# Antibody variants against an Eggerthellaceae GIY-YIG nuclease family protein

The target was a GIY-YIG nuclease family protein from Eggerthellaceae: MQTDRRKELRDAYKSRRPDMGVVELRCTATGQHFLGITRDAAKELNSLRAKLNGGGHPNRPLQQLWSEHGENGFDFHVADTLEYENPEDVSADDLQALRDLLLAEDPEACKIWK

The starting antibody Fv, numbered sequentially along each chain, was: VH: QVQLVQSGAEVKKPGASVKVSCKAFGYTFTDYLIHWVRQAPGQGLEWVGWIYPLIGFTRYAQKFQGRVTMTRDTSISTAYMELSRLRSDDTAVYYCARSLGMTPHFGLDYWGQGTMVTVSS VL: DIQMTQSPSSVSASVGDRVTIACQASQSVLNRLNWYQQRPGKAPQLLIYKASSLASGVPSRFSGSGSGTDFTLTINSLQPEDFATYYCQQAKGKRSTFGGGTKLEIK

Every structure and binding outcome here was computed, and none was measured.

## 1. Light-chain N31D

Light-chain Asn31, in CDR-L1, had no consistent contact with the target. Predicted affinity for the N31D mutant went up, and it became the parent sequence. Asp31 made no consistent contact either, so the contacts did not explain the gain.

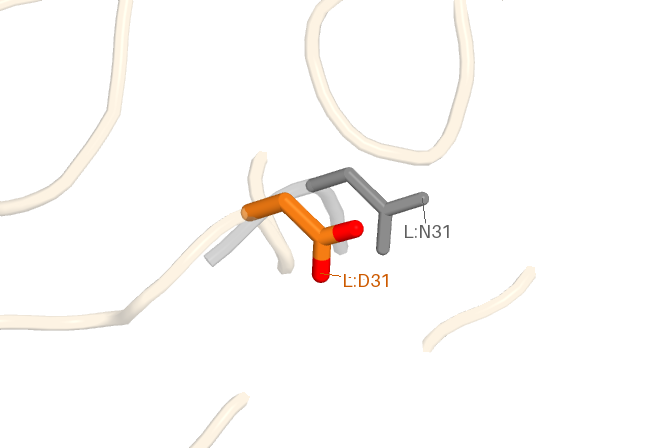
Light-chain N31D, with the old side chain gray and the new one orange; target residues, blue elsewhere, are too distant to appear. Here and below, any dashes link polar atoms that lie close in one sampled model; some don't hold up in repeat predictions, and the text doesn't count them.

## 2. Light-chain K92L

Light-chain Lys92, in CDR-L3, had no regular partner on the target. The K92L mutant kept about the predicted strength of the parent sequence and was set aside. Leu92 settled against target Pro107, but heavy-chain Pro104 and light-chain Arg32 lost contacts with target Glu105, which may have cancelled the benefit.

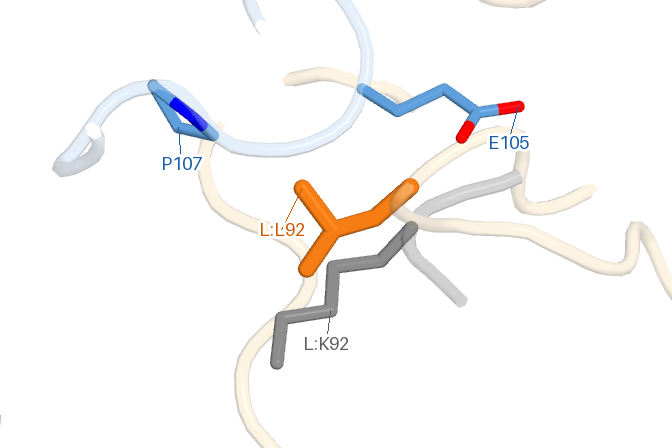
Light-chain K92L beside target Glu105 and Pro107.

## 3. Heavy-chain I55H

Heavy-chain Ile55, in CDR-H2, lay against Asp94, Ala97 and Leu98 on a target helix. Relative to the parent sequence, I55H was predicted to bind far worse. The complex could not be modelled reliably, but a polar ring probably suited this largely apolar patch poorly.

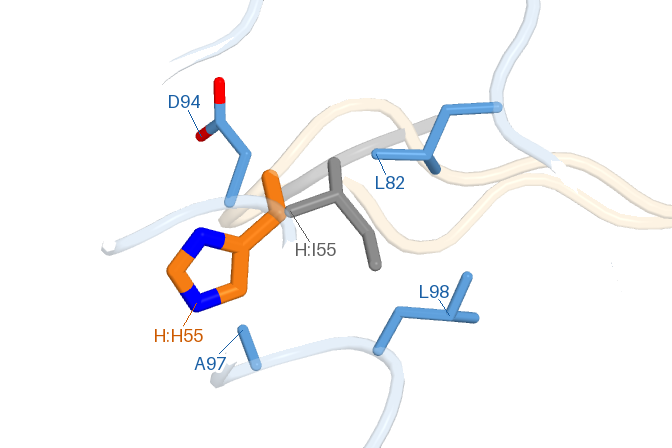
Heavy-chain I55H among target Leu82, Asp94, Ala97 and Leu98.

## 4. Heavy-chain R59K

Heavy-chain Arg59, in CDR-H2, formed salt bridges with target Asp80 and Glu105. For R59K, the computed call was worse. Lys59 kept only the Asp80 bridge, presumably because its amine could not span both carboxylates as the guanidinium had. Elsewhere, heavy-chain His105 gained a hydrogen bond to the target's Glu105 backbone, while heavy-chain Thr103 lost its packing against target Ala104.

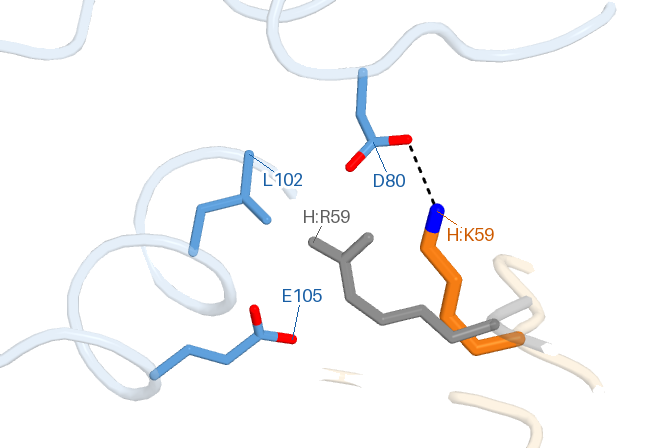
Heavy-chain R59K with target Asp80, Leu102 and Glu105.

## 5. Heavy-chain F57N and P104K

Heavy-chain Phe57, in CDR-H2, covered target Asp80, Leu82, Leu98 and Leu101, while Pro104, in CDR-H3, rested on target Glu105. Set against F57N with P104K, the parent sequence remained by far the better predicted binder. No dependable binding mode emerged. Losing the aromatic cover over the leucines was a plausible cause, though the two mutations were not separated.

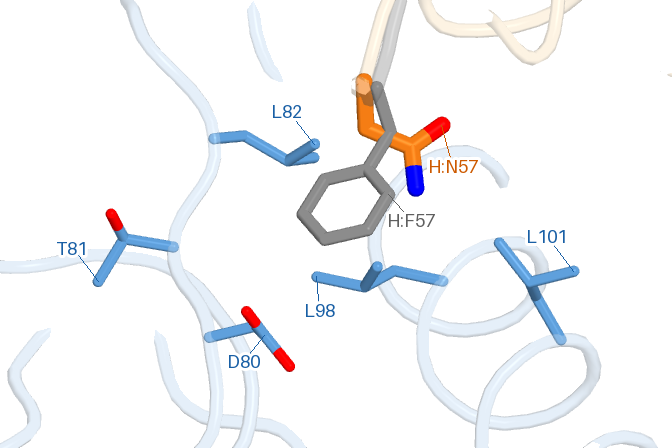
Heavy-chain F57N laid onto the parent's pose, near target Asp80, Leu82, Leu98 and Leu101.

## 6. Heavy-chain W50K and light-chain K94F

Heavy-chain Trp50, in CDR-H2, pressed against target Leu101, and light-chain Lys94, in CDR-L3, grazed target Ala79 and Asp80. With W50K and K94F, binding was expected to fall far below that of the parent sequence. The antibody's placement became uncertain. A charge beside target Leu101 may have been costly, but either mutation could have contributed.

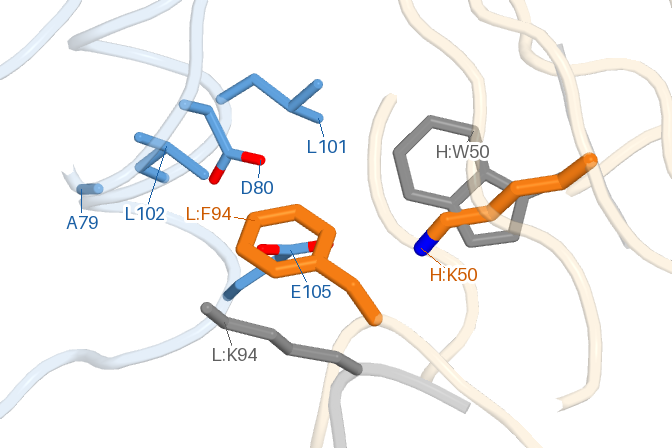
Light-chain K94F and heavy-chain W50K laid onto the parent's pose, near target Ala79, Asp80 and Leu101.

## 7. Heavy-chain W50I

Here heavy-chain Trp50, the partner of target Leu101, was replaced alone. Predicted affinity for the W50I mutant dropped sharply, and the model gave no trustworthy interface. Since isoleucine is also hydrophobic, the indole's size and shape probably mattered.

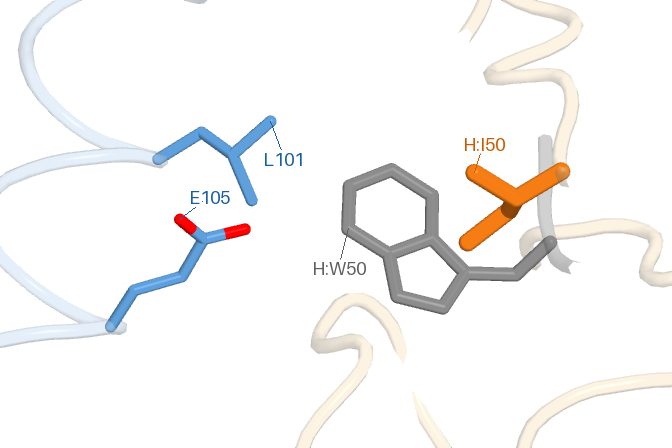
Heavy-chain W50I beside target Leu101 and Glu105.

## 8. Heavy-chain L54F and light-chain K92L

Heavy-chain Leu54, in CDR-H2, only brushed target Ala97, and light-chain Lys92 had no stable contact. With L54F and K92L, the modelled interaction gained strength over the parent sequence, and both mutations were kept. Phe54 sat against target Ala97 and Leu92 just reached target Glu105, against which heavy-chain Pro104 no longer packed. Because K92L alone had been neutral, the gain probably came from the ring's fuller contact with the helix.

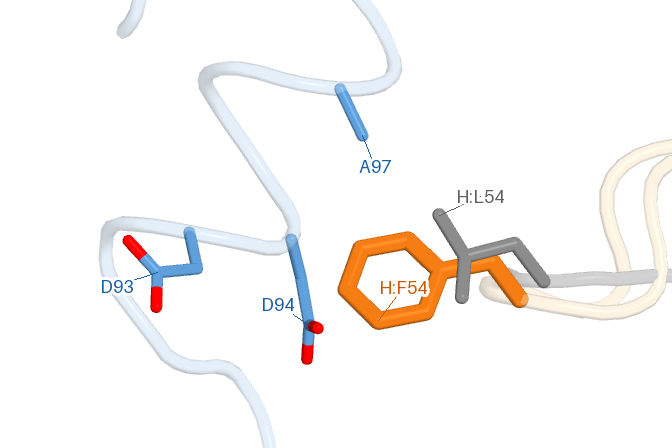
Heavy-chain L54F with target Asp93, Asp94 and Ala97.

## 9. Light-chain R32Y and L92F

Light-chain Arg32, in CDR-L1, lightly touched target Ala104 and Pro107, as light-chain Leu92 did target Glu105. Relative to the parent sequence, R32Y with L92F was predicted to bind about the same, and neither was retained. Tyr32 skimmed target Pro107, and Phe92 found no lasting partner.

Heavy-chain Tyr52 and Pro104 gained packing against target Ala97 and Glu105, respectively, and heavy-chain His105 traded packing against target Ala104 for a hydrogen bond to the target's Glu105 backbone. These shifts apparently balanced out.

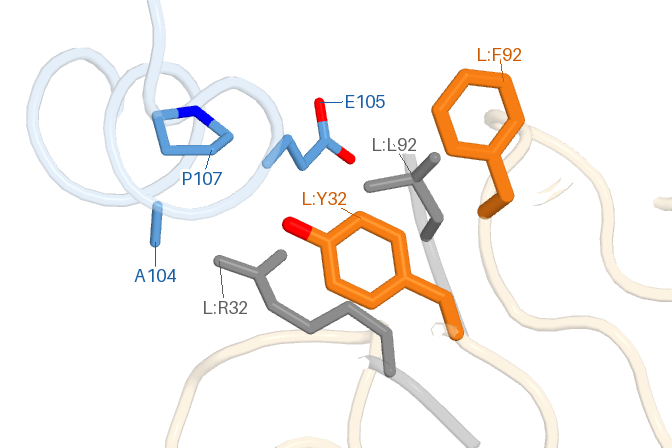
Light-chain R32Y and L92F near target Ala104, Glu105 and Pro107.

## 10. Heavy-chain M102P

Heavy-chain Met102, in CDR-H3, made glancing contact with target Asp100 and Leu101. The computed call on M102P was better, and it joined the parent sequence. Pro102 only brushed target Leu101, and heavy-chain His105 lost its packing against target Ala104. The contacts did not account for the gain, although proline may have stiffened the loop favorably.

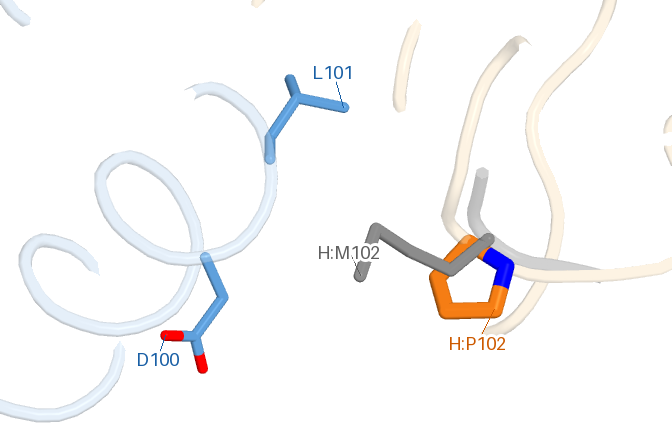
Heavy-chain M102P beside target Asp100 and Leu101.

## 11. Heavy-chain P104F

Heavy-chain Pro104 was by now in only marginal contact with target Leu101 and Glu105. Against P104F, the parent sequence was predicted to be much the better binder. The mutant had no well-defined docking. Proline may have set the shape of CDR-H3, or left little room for a larger side chain, consistent with the earlier mutant containing P104K.

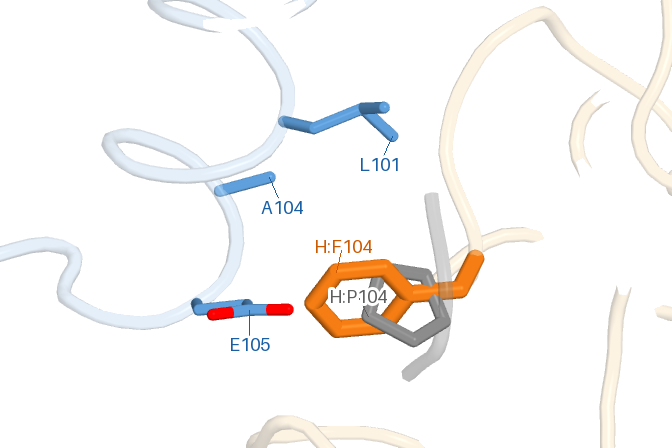
Heavy-chain P104F with target Leu101, Ala104 and Glu105.

## 12. Heavy-chain Y52K and light-chain R32W

Heavy-chain Tyr52, in CDR-H2, grazed target Ala97 and Leu101. Light-chain Arg32 hydrogen-bonded to the backbone of target Ala104 and leaned on target Pro107. With Y52K and R32W, binding was expected to decrease greatly relative to the parent sequence. No reliable complex was obtained. Either a charge near the apolar helix face or a bulky indole replacing arginine could have been responsible.

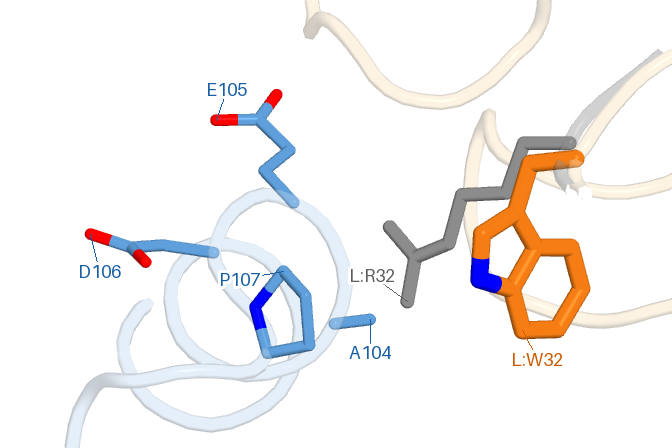
Light-chain R32W laid onto the parent's pose, near target Ala104, Glu105, Asp106 and Pro107.

## 13. Heavy-chain H105E and F106L

In CDR-H3, heavy-chain His105 just reached target Ala104, and heavy-chain Phe106 had no persistent target contact. Predicted affinity for the mutant with H105E and F106L went up, and both were carried forward. The new glutamate touched target Ala104 just as lightly, and the leucine found no regular partner. The contacts offered no explanation, and neither mutation could be credited alone.

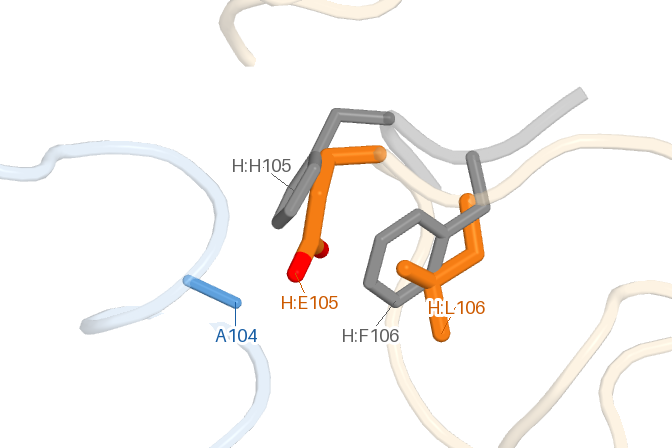
Heavy-chain H105E and F106L with target Ala104.

## 14. Heavy-chain R59E

Heavy-chain Arg59 still bridged target Asp80 and Glu105. The modelled interaction of the R59E mutant lost a great deal of strength against the parent sequence. Its geometry was uncertain, but a carboxylate between two acidic residues would likely have turned attraction into repulsion.

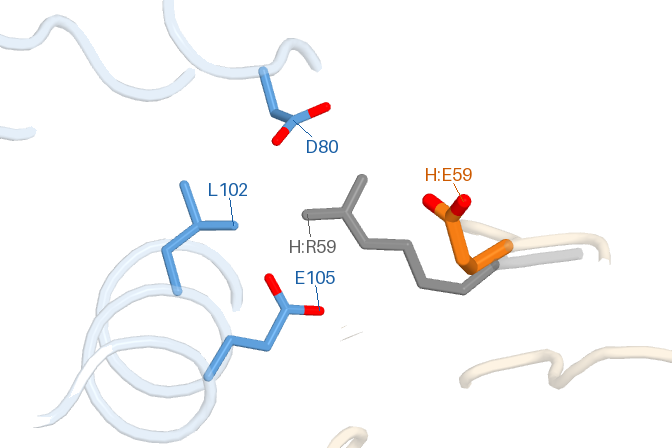
Heavy-chain R59E laid onto the parent's pose, near target Asp80, Leu102 and Glu105.

## 15. Heavy-chain R59L

This mutation put a neutral side chain where heavy-chain Arg59 paired with target Asp80 and Glu105. Relative to the parent sequence, R59L was predicted to bind far worse, and the antibody could not be placed with confidence. Removing the positive charge seemed enough for a large loss, which fitted the smaller penalty for lysine.

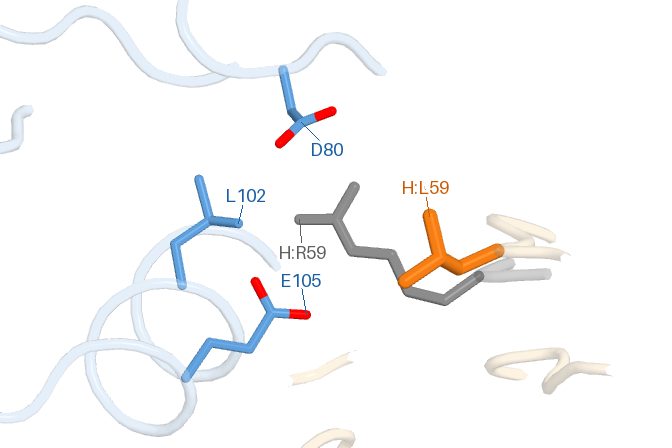
Heavy-chain R59L laid onto the parent's pose, near target Asp80, Leu102 and Glu105.

## 16. Heavy-chain F57S and light-chain R32K

Heavy-chain Phe57 lay against target Asp80 and Leu98, while light-chain Arg32 engaged target Pro107 and the backbone of target Ala104. For F57S with R32K, the computed call was far worse. No convincing interface formed. As with F57N, a small polar residue had replaced the ring, suggesting a shared cause, but each time a second mutation clouded the reading.

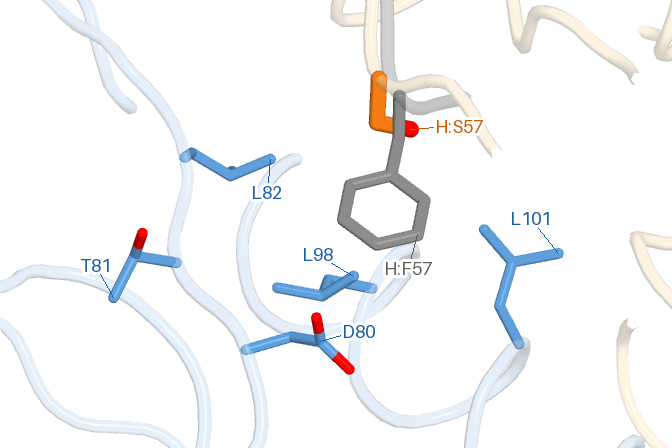
Heavy-chain F57S laid onto the parent's pose, near target Asp80, Leu82, Leu98 and Leu101.

## The final design

The best design was mutant 13, carrying light-chain N31D and K92L and heavy-chain L54F, M102P, H105E and F106L. It was predicted to bind far better than the start, with a confidently modelled interface.

Its sequence was: VH: QVQLVQSGAEVKKPGASVKVSCKAFGYTFTDYLIHWVRQAPGQGLEWVGWIYPFIGFTRYAQKFQGRVTMTRDTSISTAYMELSRLRSDDTAVYYCARSLGPTPELGLDYWGQGTMVTVSS VL: DIQMTQSPSSVSASVGDRVTIACQASQSVLDRLNWYQQRPGKAPQLLIYKASSLASGVPSRFSGSGSGTDFTLTINSLQPEDFATYYCQQALGKRSTFGGGTKLEIK

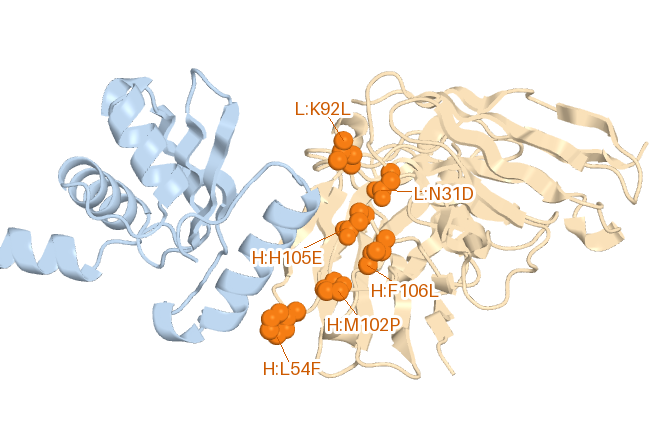
The final complex, with the target pale blue, the antibody pale orange and side chains differing from the start as orange spheres.

## What this target wants from a binder

The predictions favored a hydrophobic CDR-H2 surface against the target helix bearing Ala97, Leu98 and Leu101. Heavy-chain position 50 preferred tryptophan to isoleucine, and position 55 isoleucine to histidine. Aromatic rings at heavy-chain 52, 54 and 57 also appeared useful, though that evidence came from double mutants. Alongside them, target Asp80 and Glu105 were best served by arginine at heavy-chain 59.

In CDR-H3, the predictions favored prolines at 102 and 104, and Glu105 together with Leu106, despite little direct contact. Light-chain Asp31 likewise helped without a clear contact. Light-chain Leu30, Arg32 and Leu92 gathered around target Pro107, with Arg32 and Gly93 hydrogen-bonding to the target backbone, although this edge tolerated some substitution.

The changes to avoid, on these predictions, were polar or charged replacements in the hydrophobic patch, bulk at heavy-chain 104, and loss of the arginine facing the acidic pair.